Target, a DUF5615 domain-containing protein from Halobacteria: MSYRVLVGENLDPQTALFLRNRGHDALHVSEVLGSGTEDDAIAKYAREQEYVILTNDRDFVALERTHELKVVLATDNDMPAHEIANTVDELAELVPESTDLGRVTWV

Starting binder, a nanobody (VHH): QVQLQESGGGLVQAGGSLRLSCAASGNIDSDYKIGWYRQAPGKEREFVAAILDDELQVYADSVKGRFTISRDNAKNTVYLQMNSLKPEDTAVYYCASPKGEYWGQGTQVTVSS

Backbone model:
């Protein structure tokens, strides 16, 4: 099983590319929503399209409207895009159904 | 390559507890990652829990709040602490590395009503 992943605007767009190369349905927010799109709109899009959100934004996790979403939080500022993508890919190999993820998963 | 050995299964009454161990050996990275899976008779193997590091644990909804996965890096061992066991937890439990490349022979857990 592959994940559907929406990569937050503060993460390198190459993260989505690396995830796609691993067979995931991954998009960077900039590919589908305009620059500067508000977090509410991002959360609505992810919910409607059944994306897991990959972000480094702790404030996004705190939003009430993200309660029903699965969020993967990349907390290591020094982790390059290919390592973030590798970690998400390993998570998907261990947890084949993204619906089994907890609300927030720190990577 | 990582080699995995499960242990700790047994017969337990409903409401009881059991701790499974997954000992890893071989060419182990410092961040080795392990998943636990189970298969009841006549059913497909299903995900139970996974640990990617000390801060990254994932649980199936059916076991959240009852099972705890942990890692002892000094022993290269991952544990699955199973509390409040139910008859529906009866299964053969397997641990596996990423990509499902290595599976042990499994350890039987039987929960009597």
């Amino acid at each position: 099983m592959s994940y559907r992943v929406l990569v937050g605007e503060n993460l390198d767009p190459q993260t989505a590319l690396f995830l796609r190369n691993r067979g995931h349905d991954a998009l960077h927010v900039s590919e589908v929503l305009g620059s500067g799109t508000e977090d509410d709109a991002i959360a609505k899009y992810a919910r409607e399209q059944e994306y897991v959100i990959l972000t480094n934004d702790r404030d996004f996790v705190a939003l009430e409207r993200t309660h029903e979403l699965k969020v993967v939080l990349a907390t290591d500022n020094d982790m390059p895009a290919h390592e973030i993508a590798n970690t998400v890919d390993e998570l998907a190999e261990l947890v084949p159904e993204s619906t089994d993820l907890g609300r927030v998963t720190w990577v | 390559q990582v080699q995995l050995q499960e242990s700790g299964g047994g017969l337990v009454q409903a409401g009881g507890s059991l701790r499974l161990s997954c000992a890893a050996s071989g060419n182990i990275d410092s961040d080795y990652k392990i998943g636990w899976y189970r298969q009841a008779p006549g059913k497909e193997r299903e995900f139970v829990a996974a640990i990617l590091d000390d801060e990254l644990q994932v649980y199936a909804d059916s076991v959240k709040g009852r099972f705890t996965i942990s890692r002892d890096n000094a022993k290269n061992t991952v544990y699955l602490q199973m509390n409040s066991l139910k008859p529906e937890d009866t299964a053969v439990y397997y641990c596996a590395s990423p990509k499902g490349e290595y599976w042990g022979q499994g350890t039987q857990v039987t929960v009597s009503s």

The site combined a helical face of the target, where Leu91 and Leu94 lay beside acidic Glu90 and Glu93, with the stretch from Val95 through Asp100 to a strand ending in Val107. Numbering is sequential along each chain and follows no antibody scheme. All structures and binding outcomes here came from computation, not experiment.

In the starting nanobody, CDR1 Lys33 formed a salt bridge with target Glu90. In CDR2, Ala50 and Leu52 lay against the helix, Leu56 against the strand and Val58 against target Val95 and Leu101. CDR3 Pro98 and Lys99 met target Leu94 and Glu93, respectively. Framework Tyr37 hydrogen-bonded to the backbone of target Leu94, while framework Phe47 covered target Leu94, Val95 and Asp100.

The first substitution, D54N, raised predicted affinity. In CDR2, Asp54 had made no lasting contact, and Asn54 only grazed target Thr87. Elsewhere, binder Lys33 gained a salt bridge with target Glu93, binder Asp53 came against the like-charged target Glu90, and binder Val58 left target Leu101. Shedding a negative charge near an acidic helix may have helped, and D54N was carried forward.

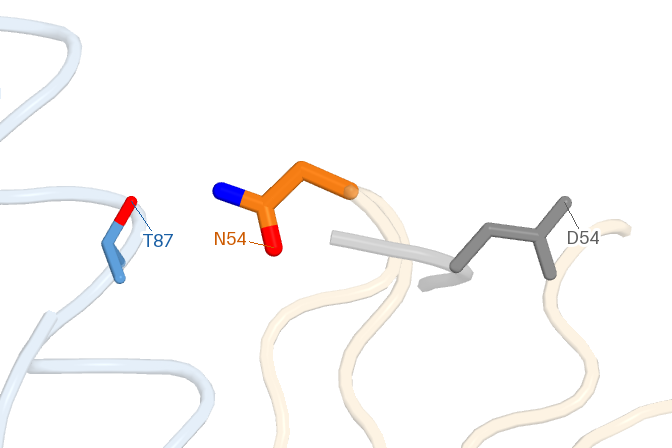
D54N near target Thr87, with the earlier binder laid onto the new pose, the old side chain gray, the new one orange and the target residue blue. Here and below, any dashes link polar atoms that lie close in one sampled model; the text follows the consensus of the predictions, so the two can differ.

Variant A50F had far lower predicted affinity than the best design so far. Ala50 in CDR2 had rested its methyl group on target Leu94, whereas phenylalanine gave no reliable model of the complex. The space probably could not hold an aromatic ring, and alanine stayed.

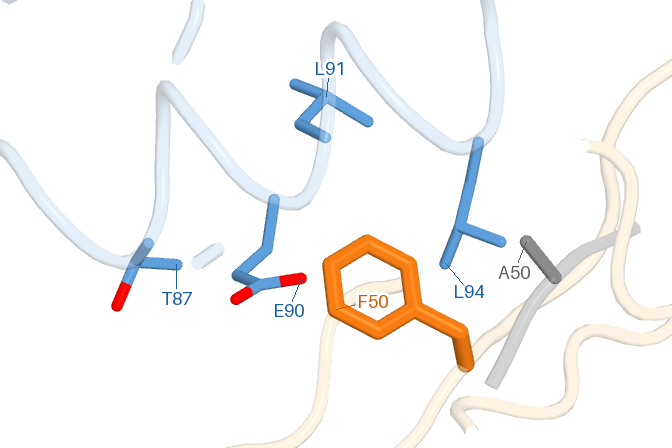
A50F with target Thr87, Glu90, Leu91 and Leu94.

Computed affinity following G35R+I51M+L56P turned out far lower. Gly35 in CDR1 and Ile51 in CDR2 had been at the edge of target Leu94, and binder Leu56 had leaned on target Val107. The variant could not be placed with confidence and was dropped. Arginine may have crowded the interface, or proline distorted CDR2, but their effects were not separated.

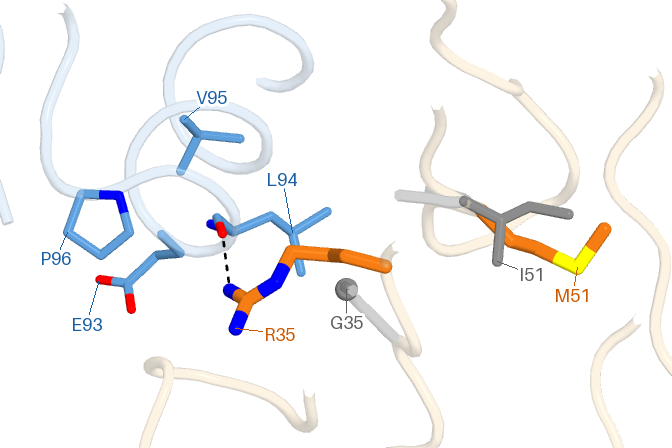
G35R and I51M with target Glu93, Leu94, Val95 and Pro96.

With K33Y+A96S, predicted binding weakened sharply. Binder Lys33 had lain across target Glu90 and Leu94 and paired with Glu93, while CDR3 Ala96 had only brushed Leu94. No dependable pose emerged, and neither substitution was kept. Losing the positive charge beside the glutamates was a plausible cause, although the serine could have contributed.

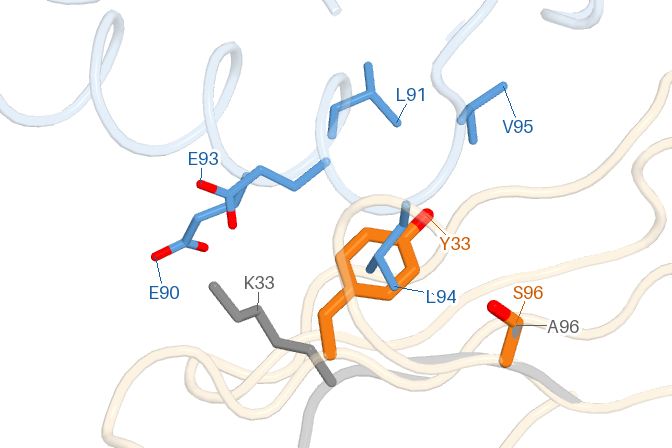
K33Y+A96S laid onto the earlier design's pose, with target Glu90, Leu91, Glu93, Leu94 and Val95.

G35R+L56Y greatly lowered expected affinity and was discarded. Binder Gly35 had skimmed target Leu94 and binder Leu56 had contacted target Val107, but their replacements had no trustworthy placement. Both variants containing G35R fared badly, which suggested little room for a long, charged side chain there, though it was never tested alone.

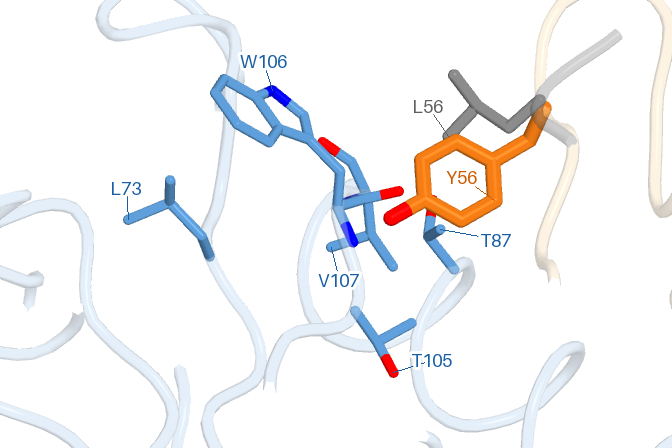
L56Y laid onto the earlier design's pose, with target Leu73, Thr87, Thr105, Trp106 and Val107.

Variant I34M was similar in predicted affinity to the best design so far. Isoleucine and methionine at this CDR1 position both made only marginal contact with target Leu94, so exchanging one hydrophobic side chain for the other changed little at the interface. Ile34 remained at this stage.

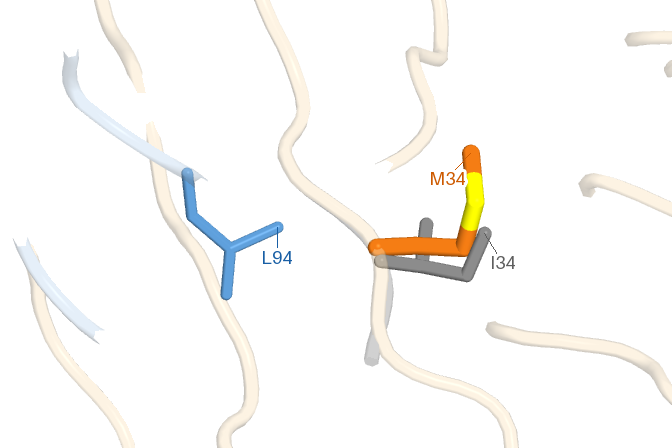
I34M beside target Leu94.

Modelled affinity following L56T+Y59N turned out higher, and both CDR2 substitutions were carried forward. Thr56 kept the contact with target Val107, presumably through its methyl group, and Asn59 grazed target Gly102 as tyrosine had. Binder Asp53 gained a backbone hydrogen bond to target Glu90, while binder Lys33 lost its salt bridge with Glu93 and binder Leu52 left Leu94. The smaller side chains may have let CDR2 settle differently, but neither could be credited alone.

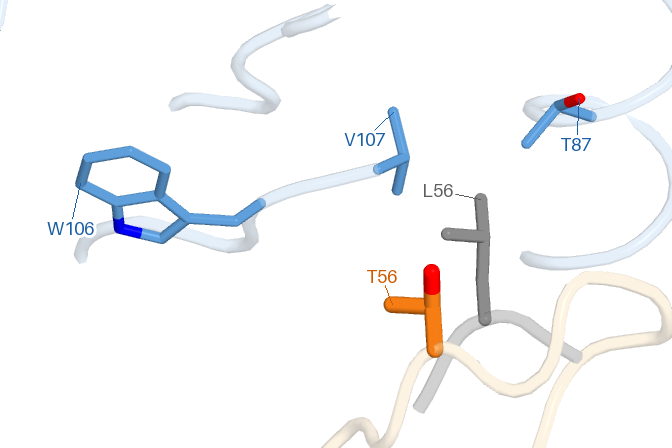
L56T with target Thr87, Trp106 and Val107.

With I34D+A50Y, computed binding weakened greatly, and the pair was set aside. Binder Ala50 had sat against target Leu94, with binder Ile34 at its margin, and the variant yielded no credible complex. Tyrosine echoed the earlier phenylalanine result at position 50, although a charge at the normally inward-facing position 34 could also have disturbed the nanobody's fold.

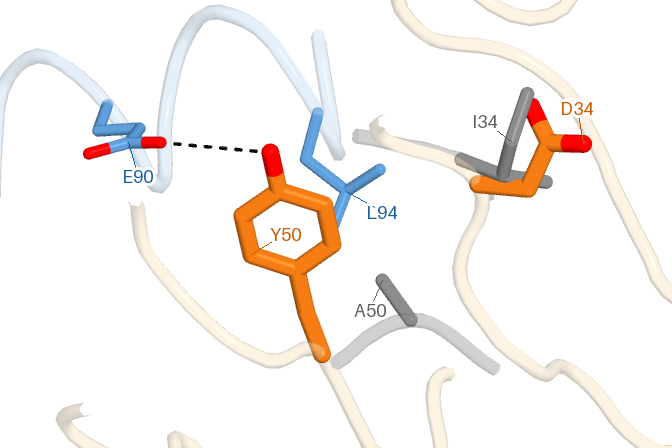
I34D+A50Y with target Glu90 and Leu94.

N54E+N59Y cut predicted affinity steeply and was not kept. Binder position 54 had no steady contact before or after, and position 59 traded a faint touch on target Gly102 for one on Asp100. Binder Leu52 moved from target Glu90 to Leu94, and binder Asp53 drew away from Glu90, losing its backbone hydrogen bond. Restoring an acid at 54 and tyrosine at 59 may have undone what the earlier gains had provided.

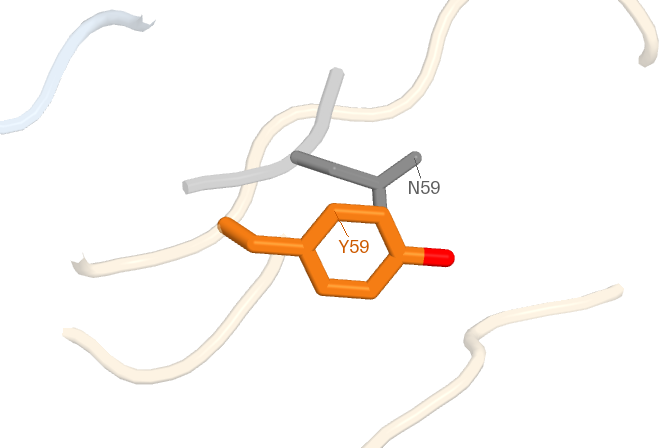
N59Y, with no target residue near enough to be drawn.

Variant I34M+T56V roughly matched the best design so far in computed affinity and was not adopted. Binder Met34 again skimmed target Leu94, binder Val56 met target Val107 as threonine had, and binder Leu52 regained contact with Leu94. Valine and threonine have similar shapes, so the hydroxyl at position 56 appeared dispensable.

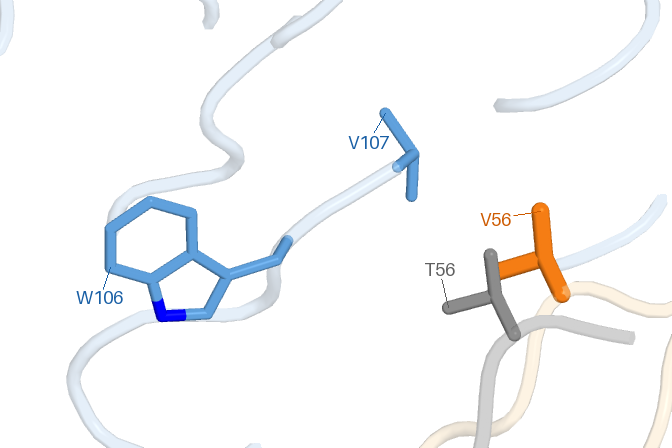
T56V with target Trp106 and Val107.

Expected affinity following L52Y+P98L+K99R came out far lower. Binder Leu52 had fitted against target Glu90 and Leu91, and binder Pro98 against Glu93 and Leu94. Its neighbor Lys99 had contacted target Met1 and Glu93, with a hydrogen bond between its backbone and that of Glu93. Enlarging all three left no reliable pose from which to assign the blame, and none was retained.

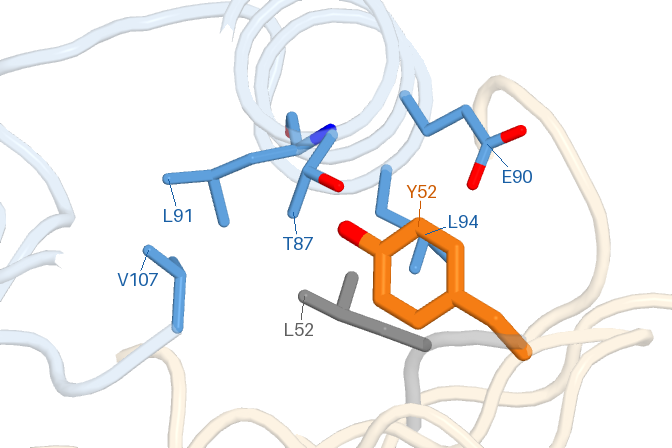
L52Y with target Thr87, Glu90, Leu91, Leu94 and Val107.

With D53G+P98I, predicted binding fell steeply, and the variant was dropped. Binder Gly53 kept the backbone hydrogen bond to target Glu90 but lost the packing, while binder Ile98 left target Leu94 and scarcely reached Glu93. The pose shifted: binder Lys33 and Arg45 gained salt bridges with target Glu93 and Asp100, but binder Phe47, Val58 and Asp61 lost their packing against target Asp100, Thr105 and Gly102, respectively. The new charge pairs apparently could not make up for the poorer fit.

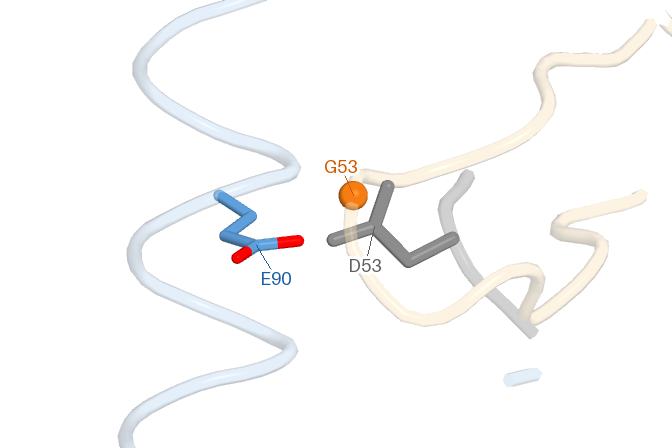
D53G beside target Glu90.

L52G+P98R also lowered modelled affinity by a wide margin and was discarded. Glycine removed the binder side chain that had covered target Glu90 and Leu91, and arginine replaced the compact ring against target Glu93 and Leu94. The resulting complex was too uncertain to interpret, and either substitution might have loosened the hold on the helix.

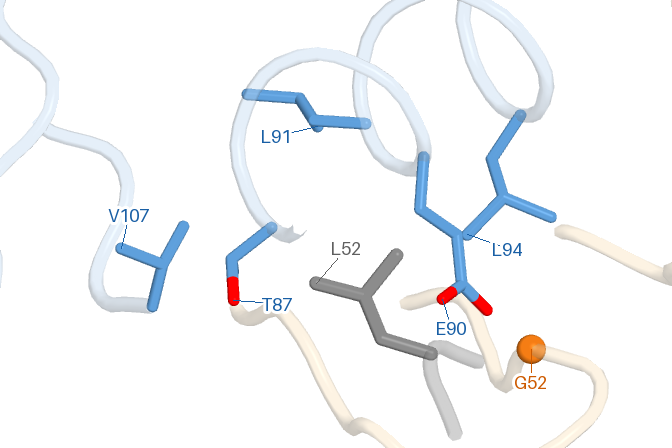
L52G with target Thr87, Glu90, Leu91, Leu94 and Val107.

Variant L52Y fell far below the best design so far in predicted affinity. On its own, this CDR2 substitution was enough to leave the binder without a convincing pose. Leucine was retained, its place against target Glu90 and Leu91 seemingly ill suited to a larger, rigid ring with a polar tip.

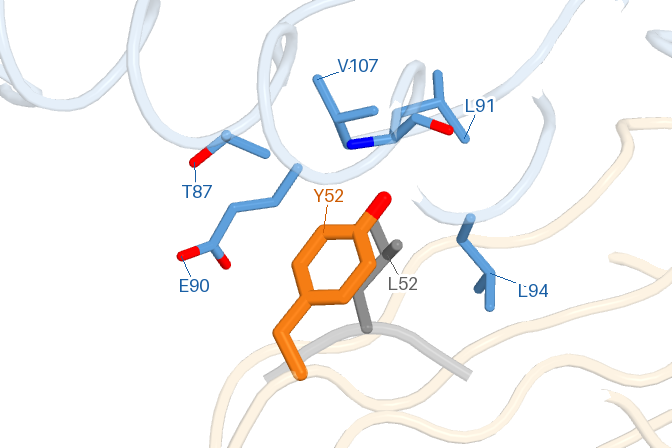
L52Y alone, with target Thr87, Glu90, Leu91, Leu94 and Val107.

Computed affinity following P98K+G100W turned out lower. In CDR3, Lys98 lost proline's contacts with target Glu93 and Leu94, while Trp100 reached target Pro96 from a previously unengaged position. Binder Asp61 also gained a salt bridge with target Arg103. These additions apparently did not repay the loss at the helix, and the pair was not kept.

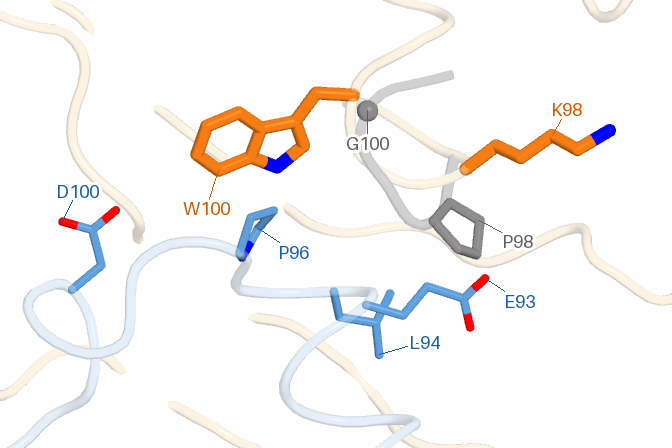
P98K+G100W with target Glu93, Leu94, Pro96 and Asp100.

With P98T, predicted binding weakened. Binder Thr98 still met target Glu93 but no longer Leu94, and the pose moved. Binder Ala50 and Val58 came off target Leu94 and Leu91, binder Leu52 reached Thr87, and binder Phe47 exchanged packing on target Asp100 for a backbone hydrogen bond to it and contact with Leu101. This single substitution suggested that proline's rigid ring helped seat the binder around Leu94, and Pro98 stayed.

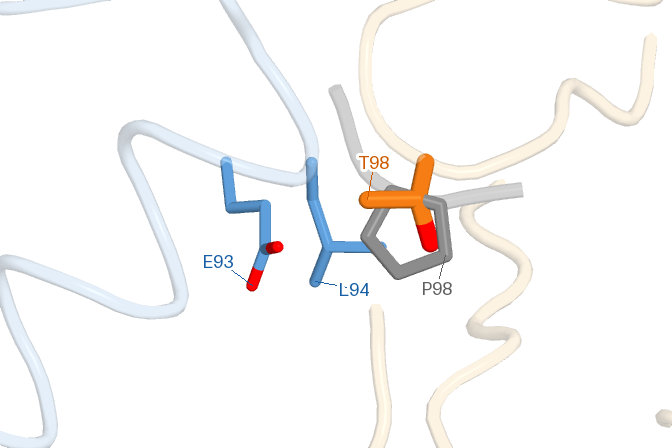
P98T with target Glu93 and Leu94.

D53S raised expected affinity and was carried forward. In CDR2, Asp53 had made its backbone hydrogen bond to target Glu90 at the price of bringing two negative charges together. Ser53 preserved that bond and added one from its side chain. The likely benefit was that a small hydrogen-bond donor replaced a repelling carboxylate.

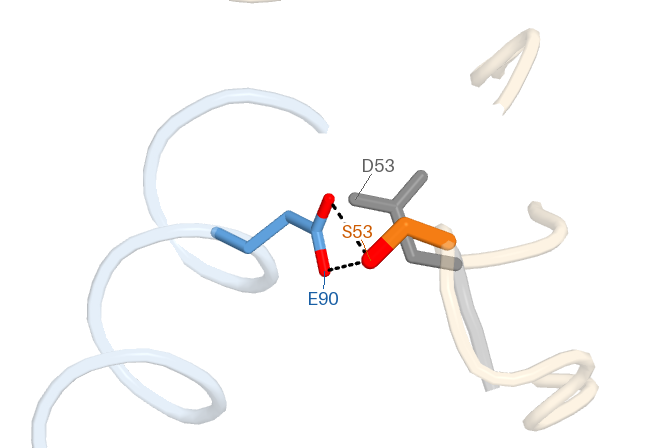
D53S beside target Glu90.

Variant D31I+I34M+E55D exceeded the best design so far in predicted affinity, and all three substitutions were kept. Neither position 31 in CDR1 nor 55 in CDR2 had steady target contact before or after, and position 34 still only brushed target Leu94. Binder Lys33 left Leu94 and regained its salt bridge with target Glu93. Removing another acid may have helped, but the substituted residues' own contacts did not explain the gain.

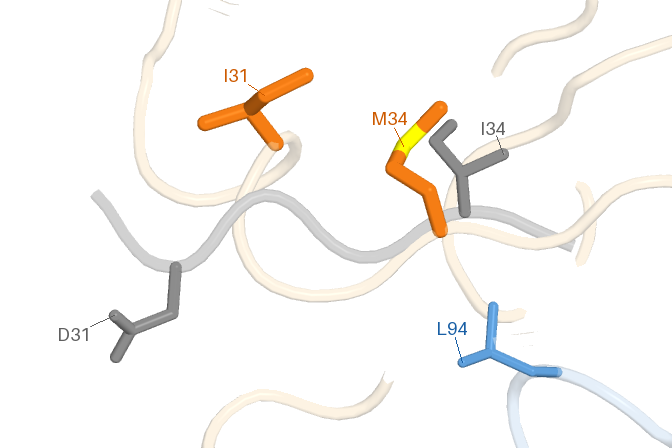
D31I and I34M with target Leu94.

Modelled affinity following M34Y turned out lower, so methionine stayed. Binder Tyr34 touched target Leu94 just as lightly, while binder Lys33 returned to Leu94 and binder Pro98 lost contact with target Glu93. The bulky ring may have acted indirectly, by displacing neighboring binder residues.

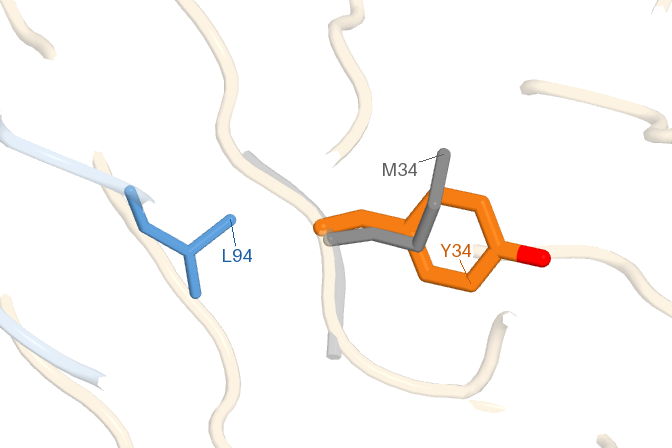
M34Y beside target Leu94.

The best design overall carried D31I+I34M+D53S+D54N+E55D+L56T+Y59N. It was predicted to bind far better than the starting nanobody, with a confidently modelled interface.

Final sequence: QVQLQESGGGLVQAGGSLRLSCAASGNIDSIYKMGWYRQAPGKEREFVAAILSNDTQVNADSVKGRFTISRDNAKNTVYLQMNSLKPEDTAVYYCASPKGEYWGQGTQVTVSS

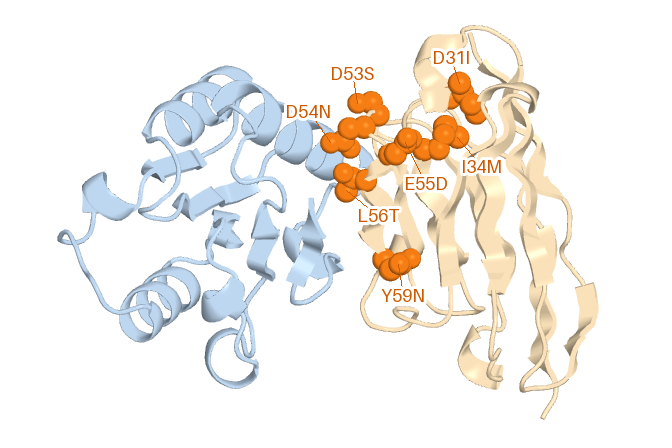
The whole final complex, with the target pale blue, the binder pale orange and the side chains that differ from the start as orange spheres.

The predictions favored compact, nonpolar side chains against the target helix: binder Ala50 on Leu94, binder Leu52 on Glu90 and binder Pro98 across Glu93 and Leu94. The target's glutamates were best met by a positive charge, binder Lys33 for Glu93, and a small hydrogen-bond donor, binder Ser53 for Glu90. Threonine or valine at binder position 56 suited target Val107, and isoleucine or methionine suited position 34. Neutral Asn54 was preferred to aspartate, while Ile31, Asp55 and Asn59 were favored only as parts of combinations.

The rest of the modelled interface came from binder residues never varied alone. Tyr37 and Asp61 hydrogen-bonded to the backbones of target Leu94 and Arg103, Phe47 covered target Val95 and Asp100, Val58 met target Leu91 and Thr105, and Lys99 held target Met1 and Glu93. The predictions argued against aromatic rings at binder positions 34, 50 and 52, acids at 53 and 54, and replacing Pro98. Less certainly, they also disfavored arginine at 35 and the loss of Lys33.